Q: The target is the HTH-type transcriptional regulator SarZ from Malaciobacter: MASKTSIIKKQNNTKTNPIYKIASKVYNLNELLKKEVEKLLSSYDIGFAELDLLIVLHEADKKVFKPSDLYDKLQFSSGGITKIIKRLEIKHYIKKEVFLDDLRSKPISITKKGQSLVLELFPKVIHLEKNIFSVLEFEELNITYKSLLKVIKSLK

The starting binder is a nanobody: QVQLVESGGGLVQAGGSLRLSCAASRSTFIILEMGWYRQAPGKQRELVADISTDGITYYADSVKGRFTIARDNAKNTAYLQMNSLKPEDTAVYYCNAEIYIAFGRFLWGQGTQVTVSS

A model of the two together, with the target as the first chain:
């Protein structure tokens, strides 16, 4: 009994099991989606990490942040946050707060210009993603969403 | 600025009921999944229930048939009706919401204590 079950499992895992195809396609799709978003962002002279930071600052319940408060909130925690902050400050999308007590932390806030950029870009990114997924029929979209959600929830 | 405002916890005897509420404050972005996780002392946080914008629900096996999640999309508010409560349901319950922005982002409430006495 156990031997037969093991043999069937090996055959399914190596020849017809779609799991190898699914995991590979999830990684590939993630990279392709990021690339498409970066094409859109290039016309605004910003990158994906810069937009990510601006979105975090735009949506936060407080107006002023220390850079250390942001590491856990960013999807790109590669240690480049100081460079991202500098690039956004030069473009006037964020500013440093000078009246706070702890200047060693270099607290920052989003500017009106930065907020306007987020509000302009967000609908465009949504539209781009809708167009990318428009190749799927409604039933395909629904099944894909439910299946991905099921796997995501199992990993929580 | 988005906040999750939680209410409805407290102390209740075994067999009793509580209703948790979680409202997402004003948001520029679309709120996708809403739900609750819970964490008992010394245990890992676990998903209890959630609900999508189109009403698709999930329940942990330990709460199926006793808990019901519902959602009012116009108010961005989710409700967790907890019936037939057991001492094992004692935990801090955290509201959780997914915001639809290019790459998904999760918001967490501050947590609501639920204590079920025997």
């Amino acid at each position: 009994m156990a031997s037969k079950t093991s043999i069937i499992k090996k055959q399914n895992n190596t020849k017809t099991n779609p799991i190898y195809k699914i995991a590979s396609k999830v990684y590939n799709l993630n990279e392709l989606l990021k690339k498409e978003v970066e094409k859109l962002l290039s016309s605004y002279d910003i990158g994906f990490a810069e937009l990510d930071l601006l979105i975090v600052l735009h949506e936060a319940d407080k107006k002023v942040f220390k850079p250390s408060d942001l590491y856990d909130k960013l999807q790109f925690s590669s240690g480049g946050i100081t460079k991202i902050i500098k690039r956004l400050e030069i473009k006037h999308y964020i500013k440093k707060e000078v009246f706070l007590d702890d200047l060693r932390s270099k607290p920052i806030s989003i500017t009106k210009k930065g907020q306007s950029l987020v509000l302009e870009l967000f609908p465009k990114v949504i539209h781009l993603e809708k167009n990318i997924f428009s190749v799927l029929e409604f039933e395909e979209l629904n099944i894909t969403y439910k299946s991905l959600l099921k796997v995501i929830k199992s990993l929580k | 600025q988005v906040q999750l405002v939680e209410s409805g916890g407290g102390l209740v005897q075994a067999g009793g009921s509580l209703r948790l509420s979680c409202a997402a404050s004003r948001s520029t972005f679309i709120i996708l999944e809403m739900g609750w996780y819970r964490q008992a002392p010394g245990k890992q946080r676990e998903l209890v229930a959630d609900i999508s914008t189109d009403g698709i629900t999930y329940y942990a096996d330990s709460v199926k048939g006793r808990f019901t999640i519902a959602r009012d999309n116009a108010k961005n508010t989710a409700y967790l009706q907890m019936n037939s409560l057991k001492p094992e349901d004692t935990a801090v319950y955290y509201c959780n919401a997914e915001i639809y922005i290019a790459f998904g982002r999760f918001l967490w409430g501050q947590g609501t204590q639920v204590t079920v006495s025997s």

How does it sit?

A: Every structure and binding outcome here is computed rather than measured. Numbering runs sequentially along each chain. The binder's Phe29 in CDR1 and Ile101 and Phe103 in CDR3 cover a hydrophobic helical patch around target Phe48, Ile55 and Phe122. CDR2 and the framework meet target Lys146, Lys153 and Lys156.

Q: Binder Asp50 salt-bridges target Lys153, and Ile56 rests against target Lys146. Before I order D50E/I56P, does it hurt binding?

A: Yes, predicted binding suffers. No reliable pose emerges; proline may distort CDR2.

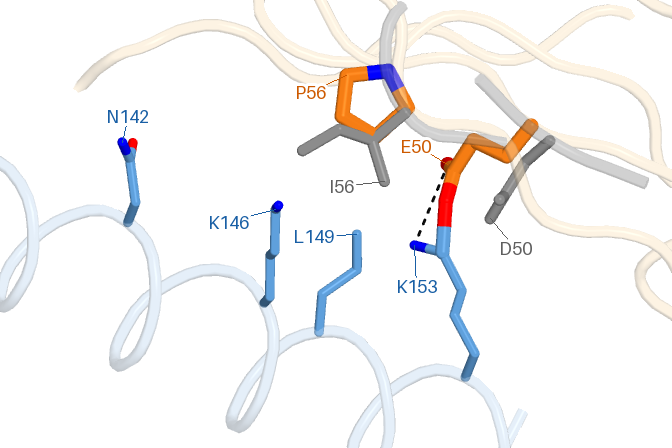
D50E/I56P, with old side chains gray, new ones orange, and target residues including Lys146 and Lys153 blue. Here and below, any dashes link polar atoms that lie close in one sampled model; the text counts only contacts that most of the models share.

Q: Binder Phe29 and Phe103 cover the patch, Glu33 hydrogen-bonds to target Tyr145, and Ile99 grazes target Glu59. How would F29L/E33F/I99H/F103Y change the interaction?

A: It is predicted to weaken it. The binder's placement is uncertain, and no single edit can be blamed.

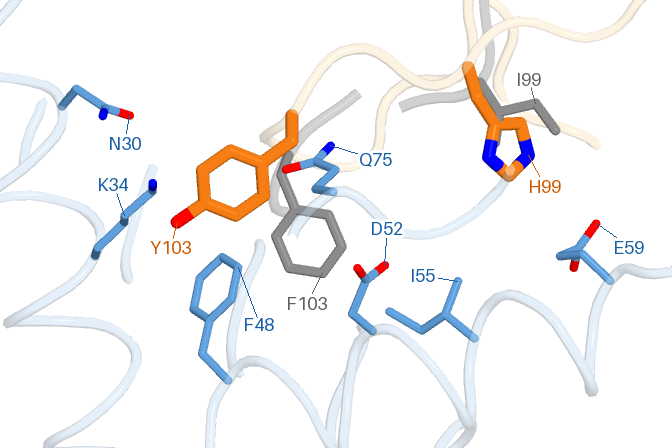
F103Y/I99H overlaid on the earlier pose, near target Phe48 and Glu59.

Q: Binder Tyr58 touches target Lys153, and Phe103 meets target Phe48, Asp52 and Ile55. Does Y58D/F103T cost us anything?

A: Yes, modelled binding drops, with no dependable pose. Both edits remove aromatic surface, which may matter.

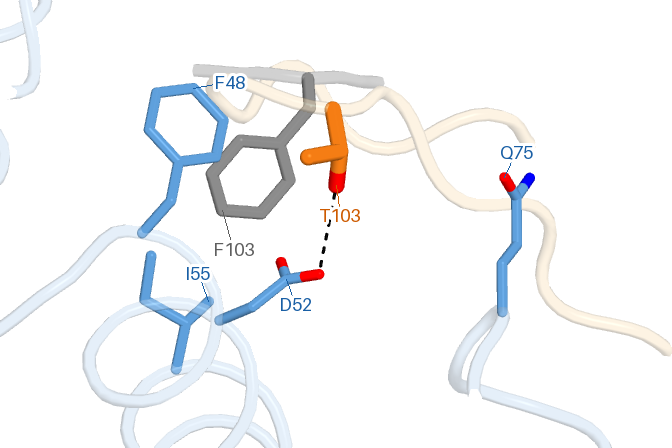
F103T beside target Phe48, Asp52 and Ile55.

Q: Binder Ser27 brushes target Glu59, Tyr100 hydrogen-bonds to target Glu129, and Phe103 and Arg105 contact target Asp52. Would S27E/Y100P/F103L/R105Y outcompete the current lead?

A: No, it is expected to lose. Its pose is unresolved, but removing a hydrogen bond and Arg105's salt bridge could contribute.

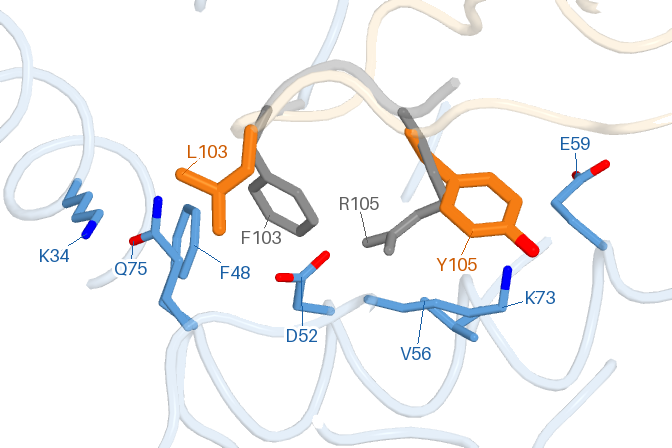
F103L/R105Y near target Phe48, Asp52 and Lys73.

Q: In CDR3, Ile101 and Phe103 lie on the patch, Ala102 skims its edge, and Phe106 hardly reaches target Lys156. With I101M/A102L/F103R/F106D, would binding suffer?

A: No, predicted binding improves greatly, and this becomes the current lead. Met101 touches target Ile55 and Glu59, while Leu102 nestles against target Phe48, Leu51, Asp52 and Ile55. Arg103 salt-bridges target Asp52, and Asp106 pairs with target Lys156. Leucine seems to take over the old phenylalanine's packing while complementary charges are added, though no edit is isolated.

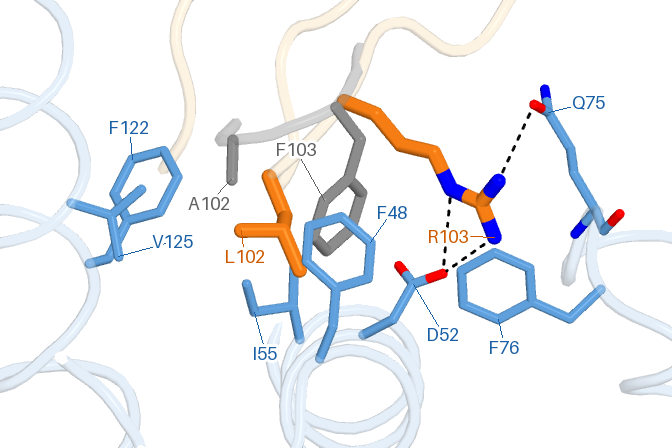
F103R/A102L among target Phe48, Asp52 and Ile55.

Q: Binder Asp50 pairs with target Lys153, Ile56 meets target Tyr145 and Lys146, Thr57 has no steady partner, and Leu102 occupies the patch. Before I order D50L/I56T/T57L/L102P, does it hurt?

A: Yes, computed binding suffers badly. No pose is trustworthy; losing both a charge pair and leucine's packing is a plausible cause.

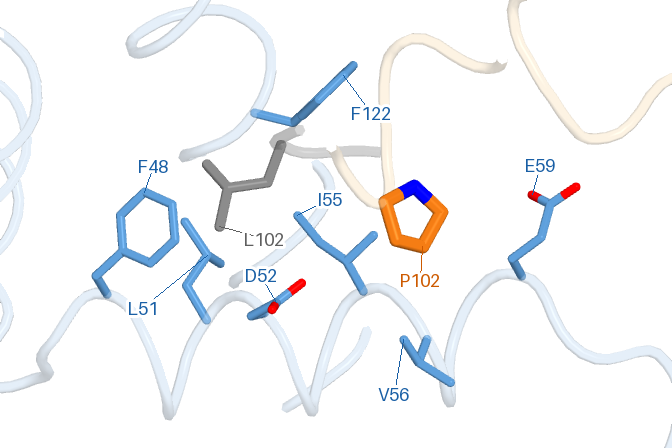
L102P overlaid on the earlier pose, near target Phe48 and Leu51.

Q: Binder Phe29 contacts target Ile55, His58, Glu59 and Phe122, and Leu102 shares target Ile55. How would F29Y/L102A change the interaction?

A: It would weaken sharply, by prediction. The pose is uncertain, but alanine probably leaves the patch underfilled.

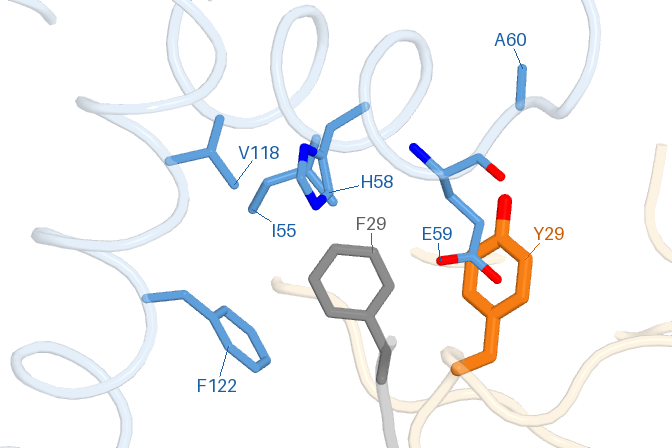
F29Y overlaid on the earlier pose, near target His58 and Phe122.

Q: Binder Asp50 pairs with target Lys153, Glu98 and Asp106 with target Lys156, and Gly104 has no lasting contact. Does D50W/E98Y/G104K/D106W cost anything?

A: Yes, a great deal of predicted binding, with no convincing placement. Removing three acids that face lysines is the likely problem.

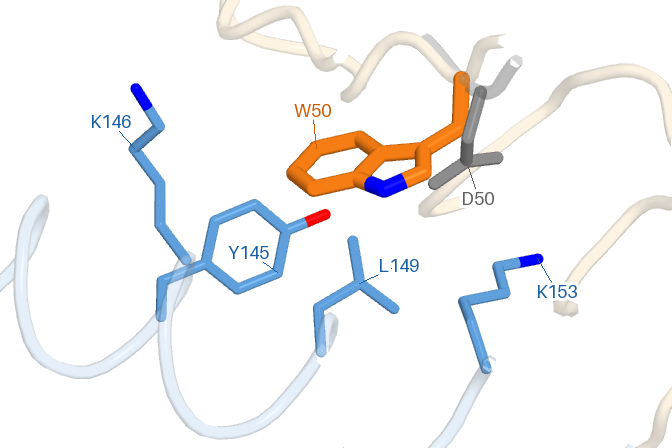
D50W near target Leu149 and Lys153.

Q: Binder Asp50 holds target Lys153, and Leu102 sits in the patch. Would D50E/L102F outcompete the current lead?

A: No, it is expected to lose. Glu50 keeps the salt bridge and Phe102 also reaches target Val37 and Val125, but framework packing against target Lys153 and Lys156 is lost. The larger side chains may shift the binder.

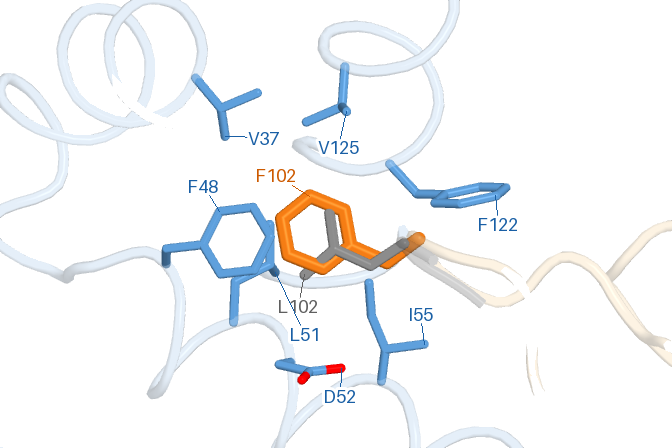
L102F among target Val37, Phe48 and Val125.

Q: Binder Phe29 lies against target His58, while Tyr100 touches target Phe122 and Ile126 and hydrogen-bonds to target Glu129. With F29Y/Y100K, would binding suffer?

A: No, modelled binding improves, and both edits join the current lead. Tyr29 keeps the ring's packing and adds a hydrogen bond to target His58, while Lys100 salt-bridges target Glu129. Either could supply the gain, which suggests that alanine drove the loss with F29Y/L102A.

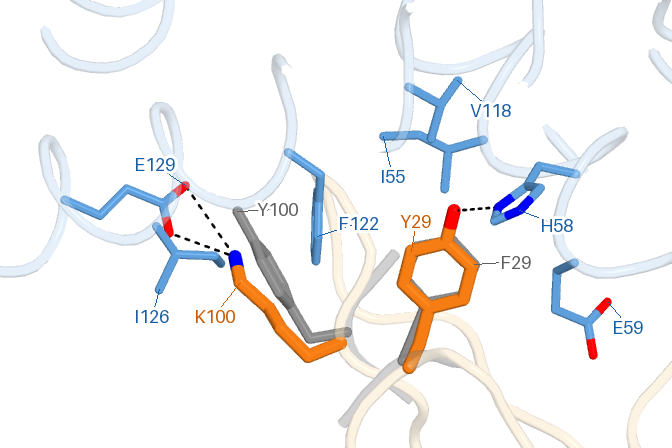
F29Y/Y100K with target His58, Phe122 and Glu129.

Q: Binder Glu33 hydrogen-bonds to target Tyr145 and leans on it and target Leu149; Tyr58 now lacks a steady contact. Before I order E33D/Y58L, does it hurt?

A: Yes, predicted binding suffers. Leu58 reaches target Lys146, Leu149 and Lys150, but Asp33 keeps only the hydrogen bond. Aspartate may be too short to pack there.

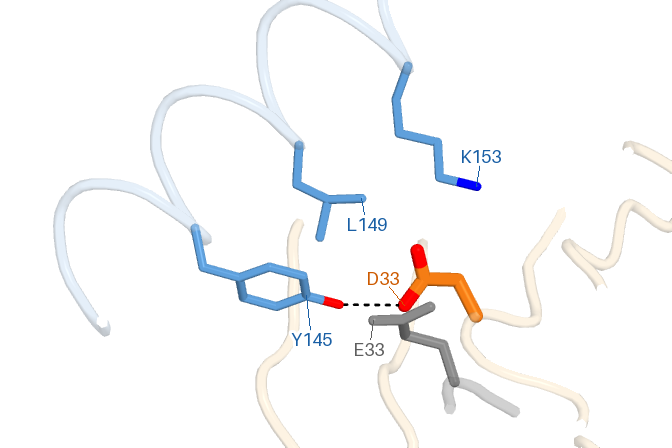
E33D beside target Tyr145 and Leu149.

Q: Binder Tyr29 hydrogen-bonds to target His58, while Tyr58 remains unpartnered. How would Y29F/Y58L change the interaction?

A: It is predicted to change little, so the current lead stays. Phe29 loses the hydrogen bond, while Leu58 meets target Leu149, Lys150 and Lys153. These effects may cancel, or both may be small.

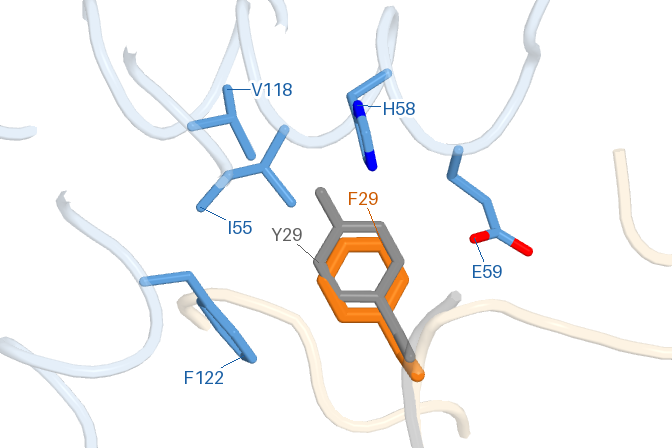
Y29F beside target Ile55 and His58.

Q: Binder Tyr29 contacts target His58, and Leu102 now spans the patch from target Phe48 to Phe122 and Val125. Does Y29F/L102A cost us anything?

A: Yes, computed binding falls steeply. Phe29 still packs, but Ala102 reaches only target Phe48 and Asp52. Since Y29F is tolerated alongside Y58L, lost leucine packing is the likelier cause.

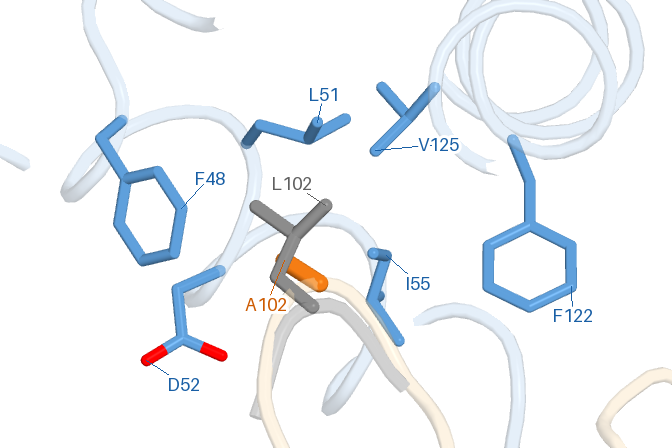
L102A among target Phe48, Ile55 and Phe122.

Q: Binder Leu102 fills the patch, and Arg103 pairs with target Asp52. Would L102N/R103F outcompete the current lead?

A: No, it is expected to lose heavily. No clear pose emerges, but a polar amide probably suits the patch poorly, and phenylalanine cannot form the salt bridge.

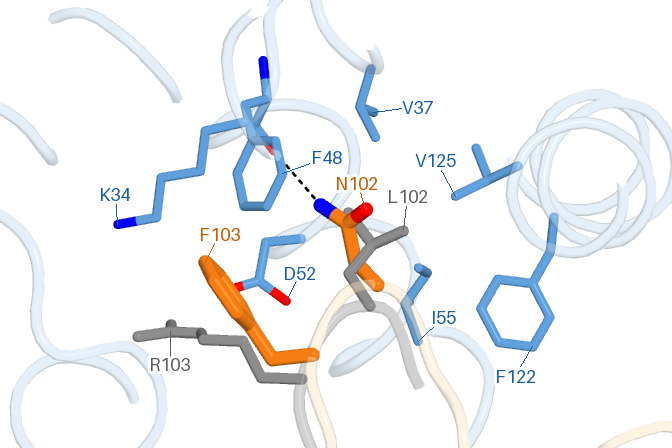
L102N/R103F near target Phe48 and Asp52.

Q: Binder Tyr29 bonds to target His58, while Asp54 in CDR2 has no consistent target contact. With Y29F/D54S, would binding suffer?

A: Yes, severely in the prediction. Phe29 lacks the hydrogen bond, Ser54 finds no partner, and binder Glu98 loses its bridge to target Lys156. Contacts at the edited positions don't explain so large a drop.

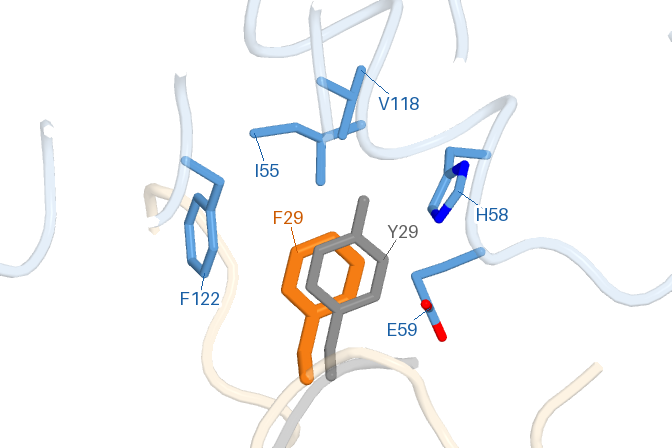
Y29F near target His58 and Glu59.

Q: Binder Thr28 grazes target His58, Tyr29 and Leu102 cover the patch, and Lys100 pairs with target Glu129. Before I order T28S/Y29K/K100R/L102F, does it hurt?

A: Yes, predicted binding suffers greatly. Ser28 and Lys29 make no steady contact, though Arg100 keeps the salt bridge. Phe102 reaches target Val37 but misses target Leu51 and Ile55, and binder Arg103 loses its bridge to target Asp52. Losing the CDR1 ring and crowding CDR3 may both contribute.

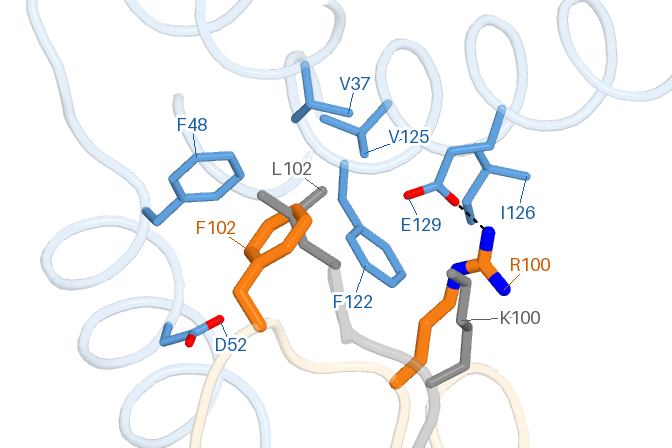
L102F/K100R near target Phe48 and Glu129, with the old binder overlaid on the new pose.

Q: Which design comes out best?

A: The one carrying F29Y/Y100K/I101M/A102L/F103R/F106D: QVQLVESGGGLVQAGGSLRLSCAASRSTYIILEMGWYRQAPGKQRELVADISTDGITYYADSVKGRFTIARDNAKNTAYLQMNSLKPEDTAVYYCNAEIKMLRGRDLWGQGTQVTVSS

It is predicted to bind far better than the start, with moderate confidence in its interface.

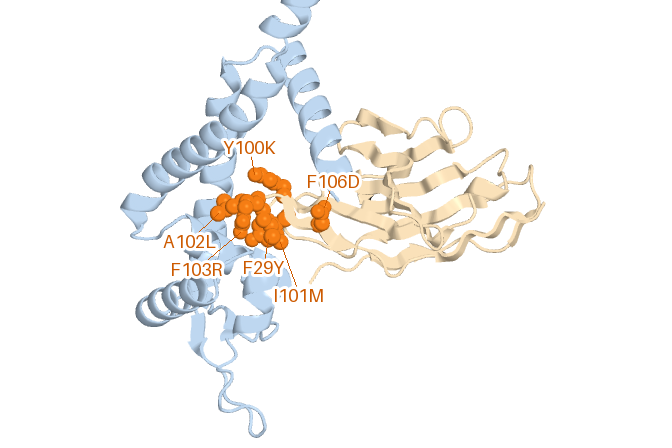
The final complex, target pale blue and binder pale orange, with side chains changed from the start as orange spheres.

Q: What does this target want from a binder?

A: The predictions favor a snugly filled hydrophobic patch with matching charges around it. On the binder, that means leucine at 102, methionine at 101 and an aromatic ring at 29, where tyrosine can also bond to target His58. They favor positive side chains at 100 and 103 for target Glu129 and Asp52, acids at 50, 98 and 106 for target Lys153 and Lys156, and glutamate at 33 for target Tyr145.

Because the edits come in groups, these preferences are inferences. The predictions argue against a smaller, polar or bulkier residue at 102, lysine at 29, and stripping the acids that face the target's lysines.